The target is a bacterial response regulator.

Target sequence: MSKILIIEDERDIEELLRFFLEDSGYEVAVARDGLEGITAFQKDRYDLILLDIMLPKIDGFAVCELIRKESNIPVIMTGKKERMKSGCWPAI

Starting nanobody binder, numbered sequentially along the chain: EVQLQASGGGLVQAGGSLRLSCAASRSISSTSTMGWYRQAPGKQRELVASILSSGTLLYPDSVKGRFAISRDNAENTVYLQMNSLKPEDTAVYYCNTIVSIGEEFWGQGTQVTVSS

Backbone model:
Amino acid sequence: MSKILIIEDERDIEELLRFFLEDSGYEVAVARDGLEGITAFQKDRYDLILLDIMLPKIDGFAVCELIRKESNIPVIMTGKKERMKSGCWPAI
Amino acid sequence: EVQLQASGGGLVQAGGSLRLSCAASRSISSTSTMGWYRQAPGKQRELVASILSSGTLLYPDSVKGRFAISRDNAENTVYLQMNSLKPEDTAVYYCNTIVSIGEEFWGQGTQVTVSS
Repeated sequence: MSKILIIEDERDIEELLRFFLEDSGYEVAVARDGLEGITAFQKDRYDLILLDIMLPKIDGFAVCELIRKESNIPVIMTGKKERMKSGCWPAI
Repeated sequence: EVQLQASGGGLVQAGGSLRLSCAASRSISSTSTMGWYRQAPGKQRELVASILSSGTLLYPDSVKGRFAISRDNAENTVYLQMNSLKPEDTAVYYCNTIVSIGEEFWGQGTQVTVSS
């Protein structure tokens, strides 16, 4: 079963994403700020990361940069379009 | 549960240095993220340094090159070396650890006052 990490501080958005992903058969973990997200990423293996840009502590761009130092797993950034500068793909 | 105790604050002149310590009540996992934060009166608490389980160090631009975070796993202690201190660094400094999702623990603060 594919495991997805959602890094999102807004409860309503997180609950919607979790609902659709779990209904589609994915295992989901949720972190609510950038440092919690990086800690989770470094503790476990994930197949996909959904990453919000506007996060407490460190923002989504900083999180994406940190992930890319160690991994090429797919990262989809949510809430704002961004160029594929660090290998993170903007969501529509 | 992890209990954290921050110490080492005090009064220092601008341009001076201080070293803060954050002692943990027990061993903290090597996969934990450790951090230092500060809060000045009337302002929001802000991150000033973090050390990830990978060893990666993070600093905001306001303190980069002046502050250094380190950890000593044998002593269960995290340090913040603060150099070239400025009056705007005056704040209560807090340490914390993120052990995993939903497991974040904070220490009590230590006051740092930088006089001009």

All structures here are predicted, and every effect on binding is computed from them rather than measured.

## Design 1

Does editing the binder from S to D at position 100 hurt binding to the target?

Prediction: No, it is expected to help. In CDR3, both S100 and D100 rest against the target's K43, while binder V99 loses its backbone hydrogen bond to that lysine. A negative charge near lysine plausibly explains the gain, although no salt bridge appears. This design becomes the baseline.

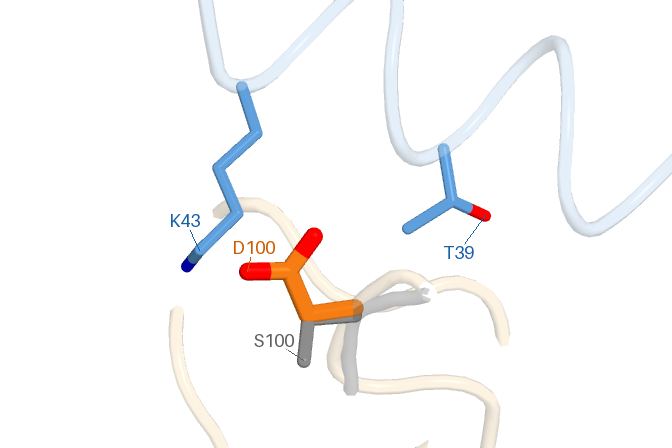
S to D at position 100 near target T39 and K43, with the old side chain gray, the new one orange and target residues blue. In every panel, a dashed line is a polar contact in that particular model; only those that persist from model to model count as bonds in the text.

## Design 2

Does S to G at position 53 reduce binding?

Prediction: No, modelled binding increases. S53 in CDR2 hydrogen-bonds to the target's Q42, and G53 does so through its backbone. Glycine's flexibility may let the loop settle more comfortably there. The edit joins D100 in the baseline.

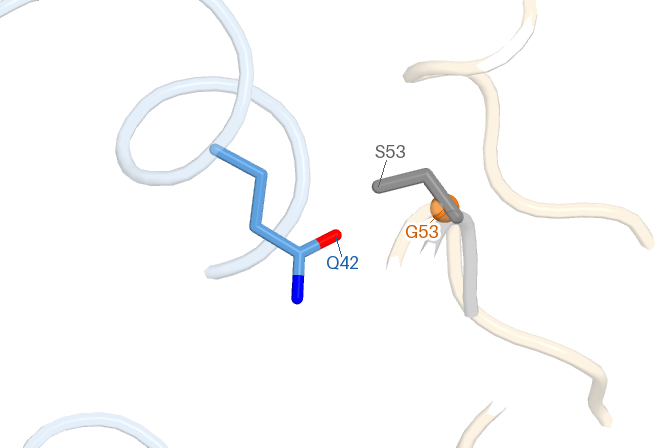
S to G at position 53 near target Q42.

## Design 3

Does I to L at position 98 make the binder–target association less stable?

Prediction: Yes, the computed association is less stable. Either isomer at this CDR3 position lies against the target's helical residues L35, E36 and T39. Binder I101 gains contact with target E36, and binder E104 no longer sits close to the like-charged target D33. These shifts do not explain the loss; isoleucine's shape may simply fit better. I98 stays.

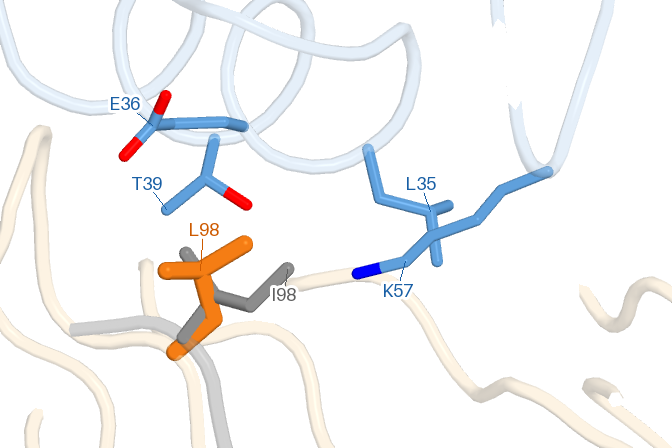
I to L at position 98 near target L35, E36, T39 and K57.

## Design 4

What does V to T at position 99 do to target engagement?

Prediction: Engagement is probably much weaker. V99 in CDR3 only grazes the target's T39 and K43, yet the threonine variant cannot be placed reliably on the target. Such light contact leaves the result unexplained, though swapping a methyl for a hydroxyl may alter the loop's shape. V99 stays.

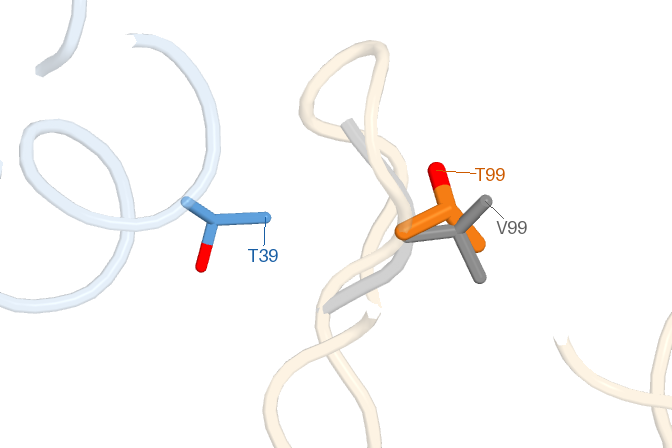
V to T at position 99, laid onto the baseline's pose near target T39.

## Design 5

Do L to V at position 58 and D to F at position 100 together hurt binding?

Prediction: Yes, predicted binding suffers badly. In the baseline, L58 in CDR2 meets the target's hydrophobic I58 and L66, and D100 meets target K43. The variant has no dependable binding pose. Valine may fall short of the patch, and phenylalanine replaces a charge with bulk, but their effects cannot be separated. Neither is kept.

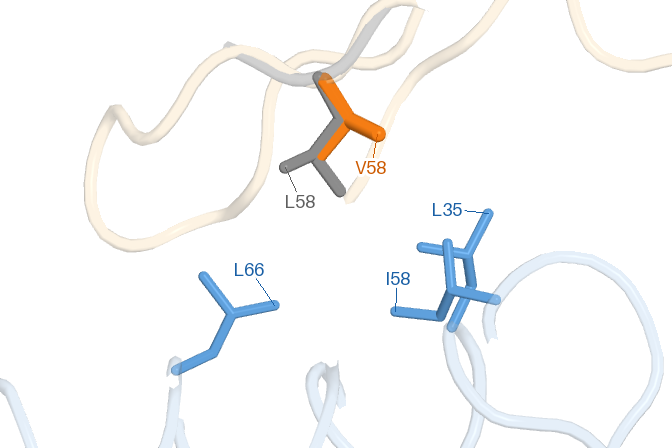
L to V at position 58, laid onto the baseline's pose near target L35, I58 and L66.

## Design 6

Does S to T at position 54 reduce binding?

Prediction: No, modelled binding holds about level. S54 in CDR2 hydrogen-bonds to the target's Q42, whereas T54 nestles against it. Elsewhere, binder Y37 gains a hydrogen bond to target K57, and binder L58 loses touch with target L66. These exchanges may cancel out. The baseline is unchanged.

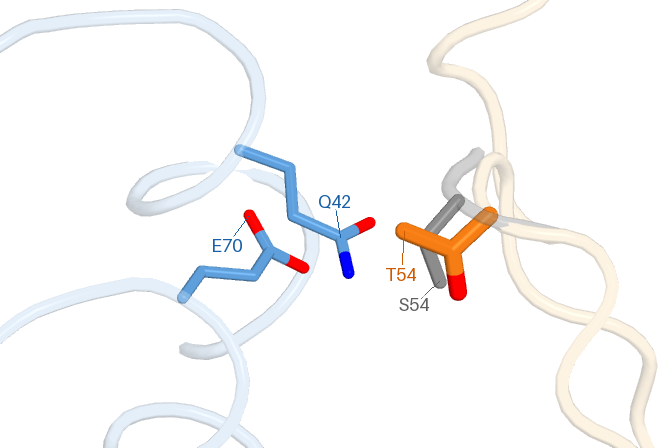
S to T at position 54 near target Q42 and E70.

## Design 7

Do T to V at position 33 and G to S at position 53 make the association less stable?

Prediction: Yes, it is expected to be far less stable. T33 in CDR1 hydrogen-bonds to the target's T39; V33, lacking a hydroxyl, makes only nonpolar contact with target L35 and T39. S53 still hydrogen-bonds to target Q42 but undoes the helpful edit of design 2. Both edits could contribute, and neither is kept.

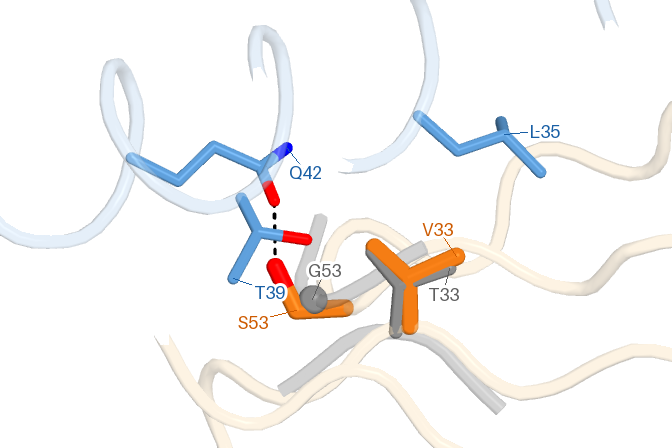
T to V at position 33 and G to S at position 53 near target L35, T39 and Q42.

## Design 8

What follows for target engagement from G to V at position 102?

Prediction: Engagement is likely to weaken sharply. G102 in CDR3 hydrogen-bonds through its backbone to the target's E36, and with valine no convincing complex emerges. A branched side chain may crowd this close approach or prevent a bend that glycine allows. G102 stays.

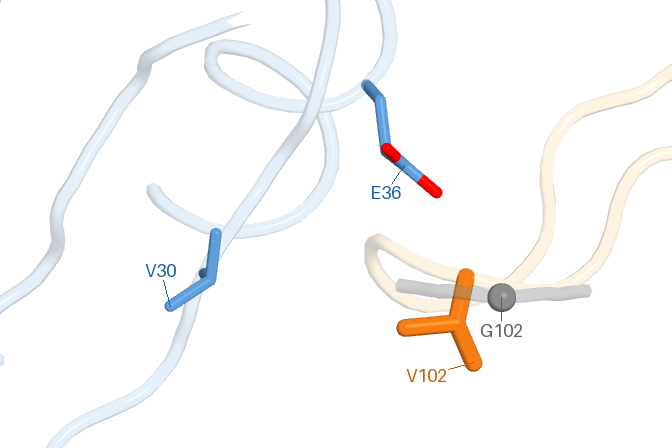
G to V at position 102, laid onto the baseline's pose near target V30 and E36.

## Design 9

Does L to Y at position 58 hurt binding?

Prediction: No, the computed effect is essentially neutral. Tyrosine keeps leucine's contacts with the target's I58 and L66 and also reaches A62. Binder S54 gains a hydrogen bond to target E70, and binder I101 meets target E36. The patch seems to have room for a ring, but the extra contacts bring no clear benefit. L58 stays.

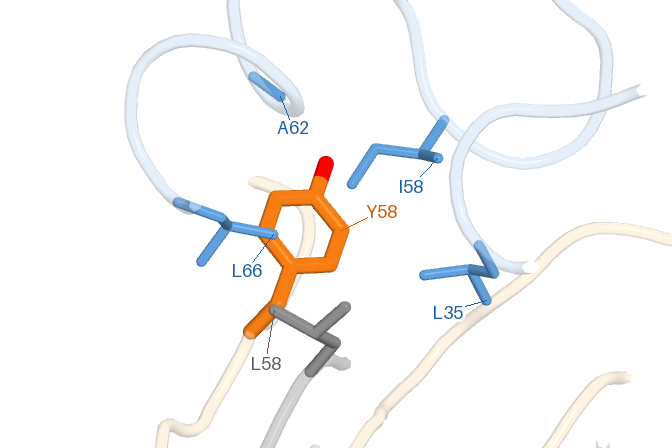
L to Y at position 58 near target L35, I58, A62 and L66.

## Design 10

Do T to R at position 56 and D to S at position 100 reduce binding?

Prediction: Yes, they greatly reduce predicted binding. In the baseline, T56 in CDR2 just brushes the target's L66, and D100 lies against target K43. The variant's placement is uncertain. The starting binder has a pose with S100, which casts suspicion on the long, charged arginine, but that edit is not tested alone. Both are dropped.

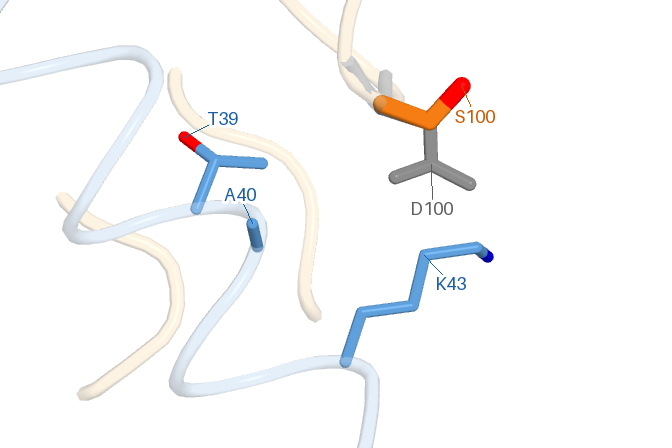
D to S at position 100, laid onto the baseline's pose near target T39, A40 and K43.

## Design 11

Do S to T at position 54 and N to D at position 96 make the association less stable?

Prediction: No, the modelled association becomes more stable. T54 again trades a hydrogen bond to the target's Q42 for packing. In CDR3, N96 hardly reaches target K57, whereas the similarly sized but negative D96 forms a salt bridge with it. Since the edit at 54 is neutral alone in design 6, D96 probably supplies the gain. Both edits enter the baseline.

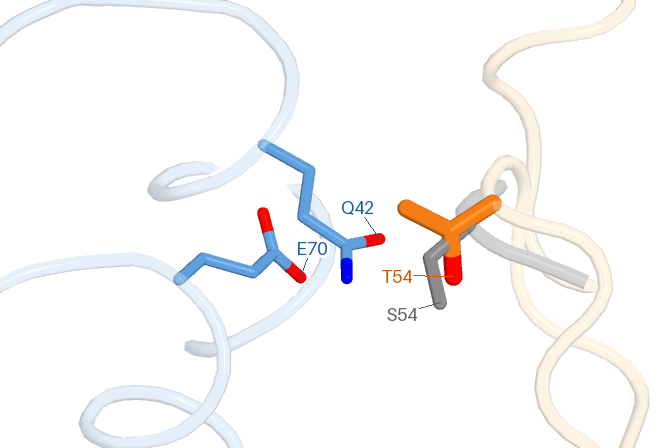
S to T at position 54 near target Q42 and E70.

## Design 12

How do T to V at position 31 and S to G at position 50 affect target engagement?

Prediction: Engagement is probably weaker. T31 in CDR1 hydrogen-bonds to the target's K43, which V31 can only lean against. In CDR2, S50 touches target L35, while G50 has no consistent target contact. Binder T33 picks up contact with L35, apparently without compensating. Either edit could be responsible, and neither is kept.

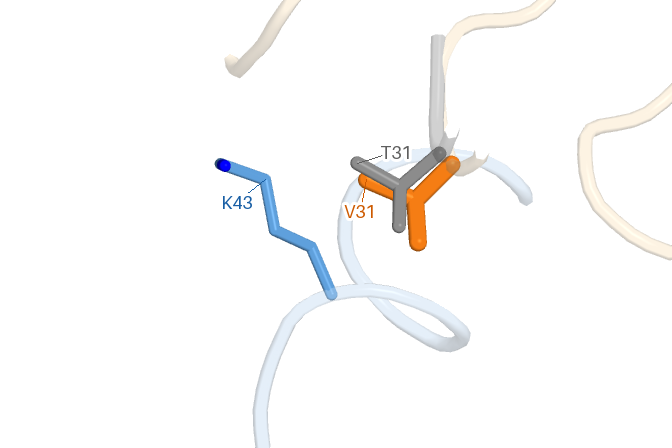
T to V at position 31 near target K43.

## Design 13

Does G to A at position 102 hurt binding?

Prediction: Yes, binding is expected to suffer severely. Like valine, alanine leaves no trustworthy pose, where glycine offers a backbone hydrogen bond to the target's E36. That even a methyl is too much suggests a need for glycine's tiny size or backbone freedom. G102 stays.

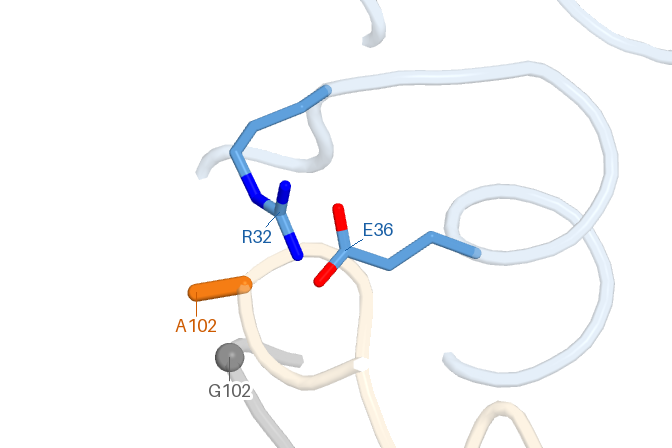
G to A at position 102, laid onto the baseline's pose near target R32 and E36.

## Design 14

Does D to G at position 100 reduce binding?

Prediction: Yes, computed binding drops steeply. D100 rests against the target's K43, and the glycine variant finds no reliable position on the target. The edit removes both charge and side chain and may loosen CDR3. Serine supports a pose in the starting binder, so charge alone is unlikely to be the whole explanation. D100 stays.

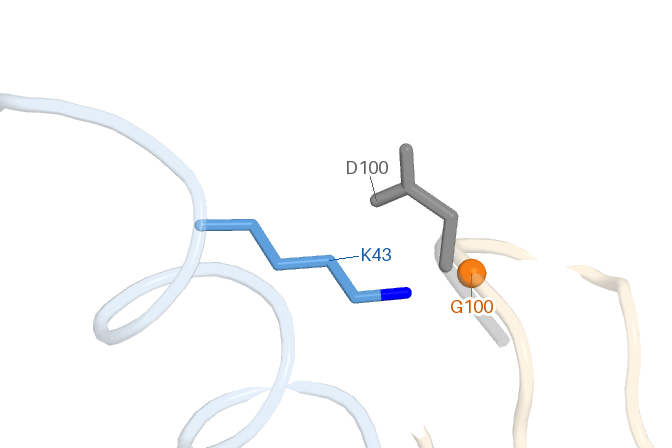
D to G at position 100 near target K43.

## Design 15

Do T to I at position 31 and T to L at position 56 make the association less stable?

Prediction: Yes, the predicted association is less stable. I31 touches the target's K43 but cannot make threonine's hydrogen bond. L56 lies against target L66 and K69, where T56 only skims L66. Design 12 also gives up the bond from position 31 and also fares worse, suggesting that the hydroxyl matters, though both designs carry a second edit. The baseline stands.

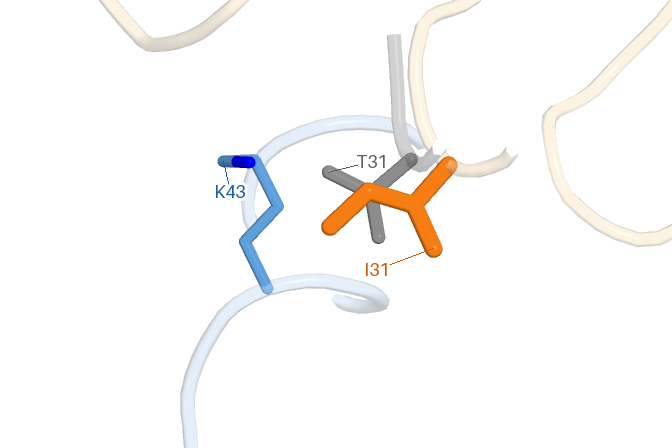
T to I at position 31 near target K43.

## Design 16

What is the consequence of D to F at position 96 for target engagement?

Prediction: Engagement is probably far weaker. D96 forms a salt bridge with the target's K57; with phenylalanine, no credible pose remains. Earlier designs manage with uncharged N96, so the ring's bulk or hydrophobicity likely adds to the cost of losing the charge. D96 stays.

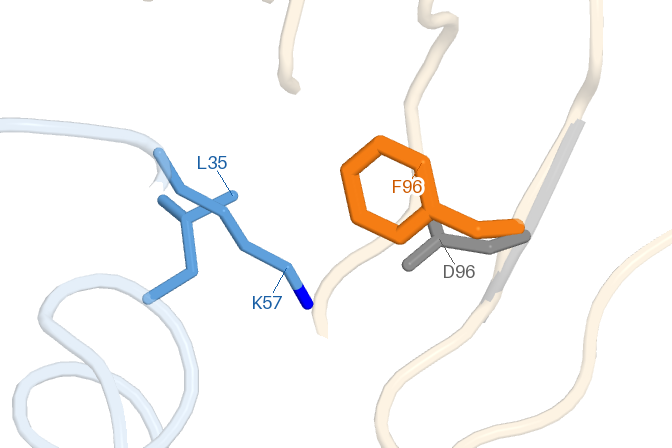
D to F at position 96 near target L35 and K57.

## Design 17

Does L to R at position 58 hurt binding?

Prediction: Yes, modelled binding suffers greatly. L58 covers the target's I58 and L66, while the arginine variant has no well-defined placement. Because the large tyrosine is tolerated, the likelier problem is a positive charge on this hydrophobic patch. L58 stays.

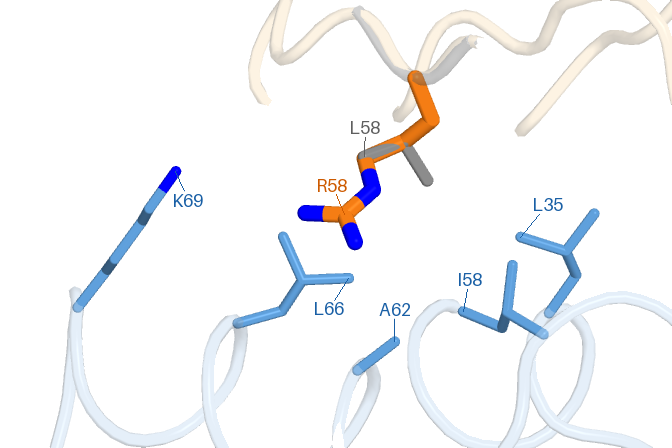
L to R at position 58, laid onto the baseline's pose near target L35, I58, A62, L66 and K69.

## What this target wants

The best design overall is design 11: EVQLQASGGGLVQAGGSLRLSCAASRSISSTSTMGWYRQAPGKQRELVASILGTGTLLYPDSVKGRFAISRDNAENTVYLQMNSLKPEDTAVYYCDTIVDIGEEFWGQGTQVTVSS

It carries S to G at position 53, S to T at position 54, N to D at position 96 and S to D at position 100. It is predicted to bind far better than the starting nanobody, with a confidently modelled interface.

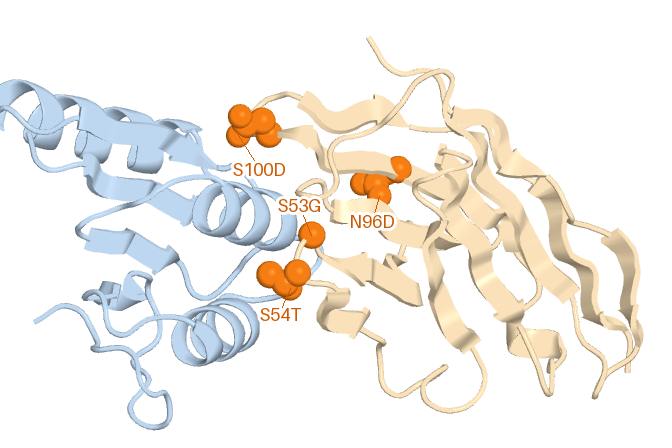
The whole final complex, with the target pale blue, the binder pale orange and side chains that differ from the start as orange spheres.

The predictions favor small acidic side chains facing the target's lysines: binder D96 at K57 and binder D100 at K43. Binder E104 also pairs with K57, though it sits near the target's negative D33.

They favor hydrophobic packing around these charges. Binder I98, preferred over leucine, lies on target L35, E36 and T39, and position 58 takes leucine or tyrosine against target I58 and L66. Untested but also part of the interface are binder I101 on target A29, V30 and A40, L52 on target I38 and L66, and the framework's Y37 and L47 on target K57 and L35, respectively.

Glycine is favored at binder positions 53 and 102, and valine at 99, while 54 accepts serine or threonine. Binder T31 and T33, which hydrogen-bond to target K43 and T39, seem worth keeping, although that evidence comes from paired edits.

The predictions argue most strongly against a side chain at 102, threonine at 99, glycine at 100, phenylalanine at 96 and arginine at 58.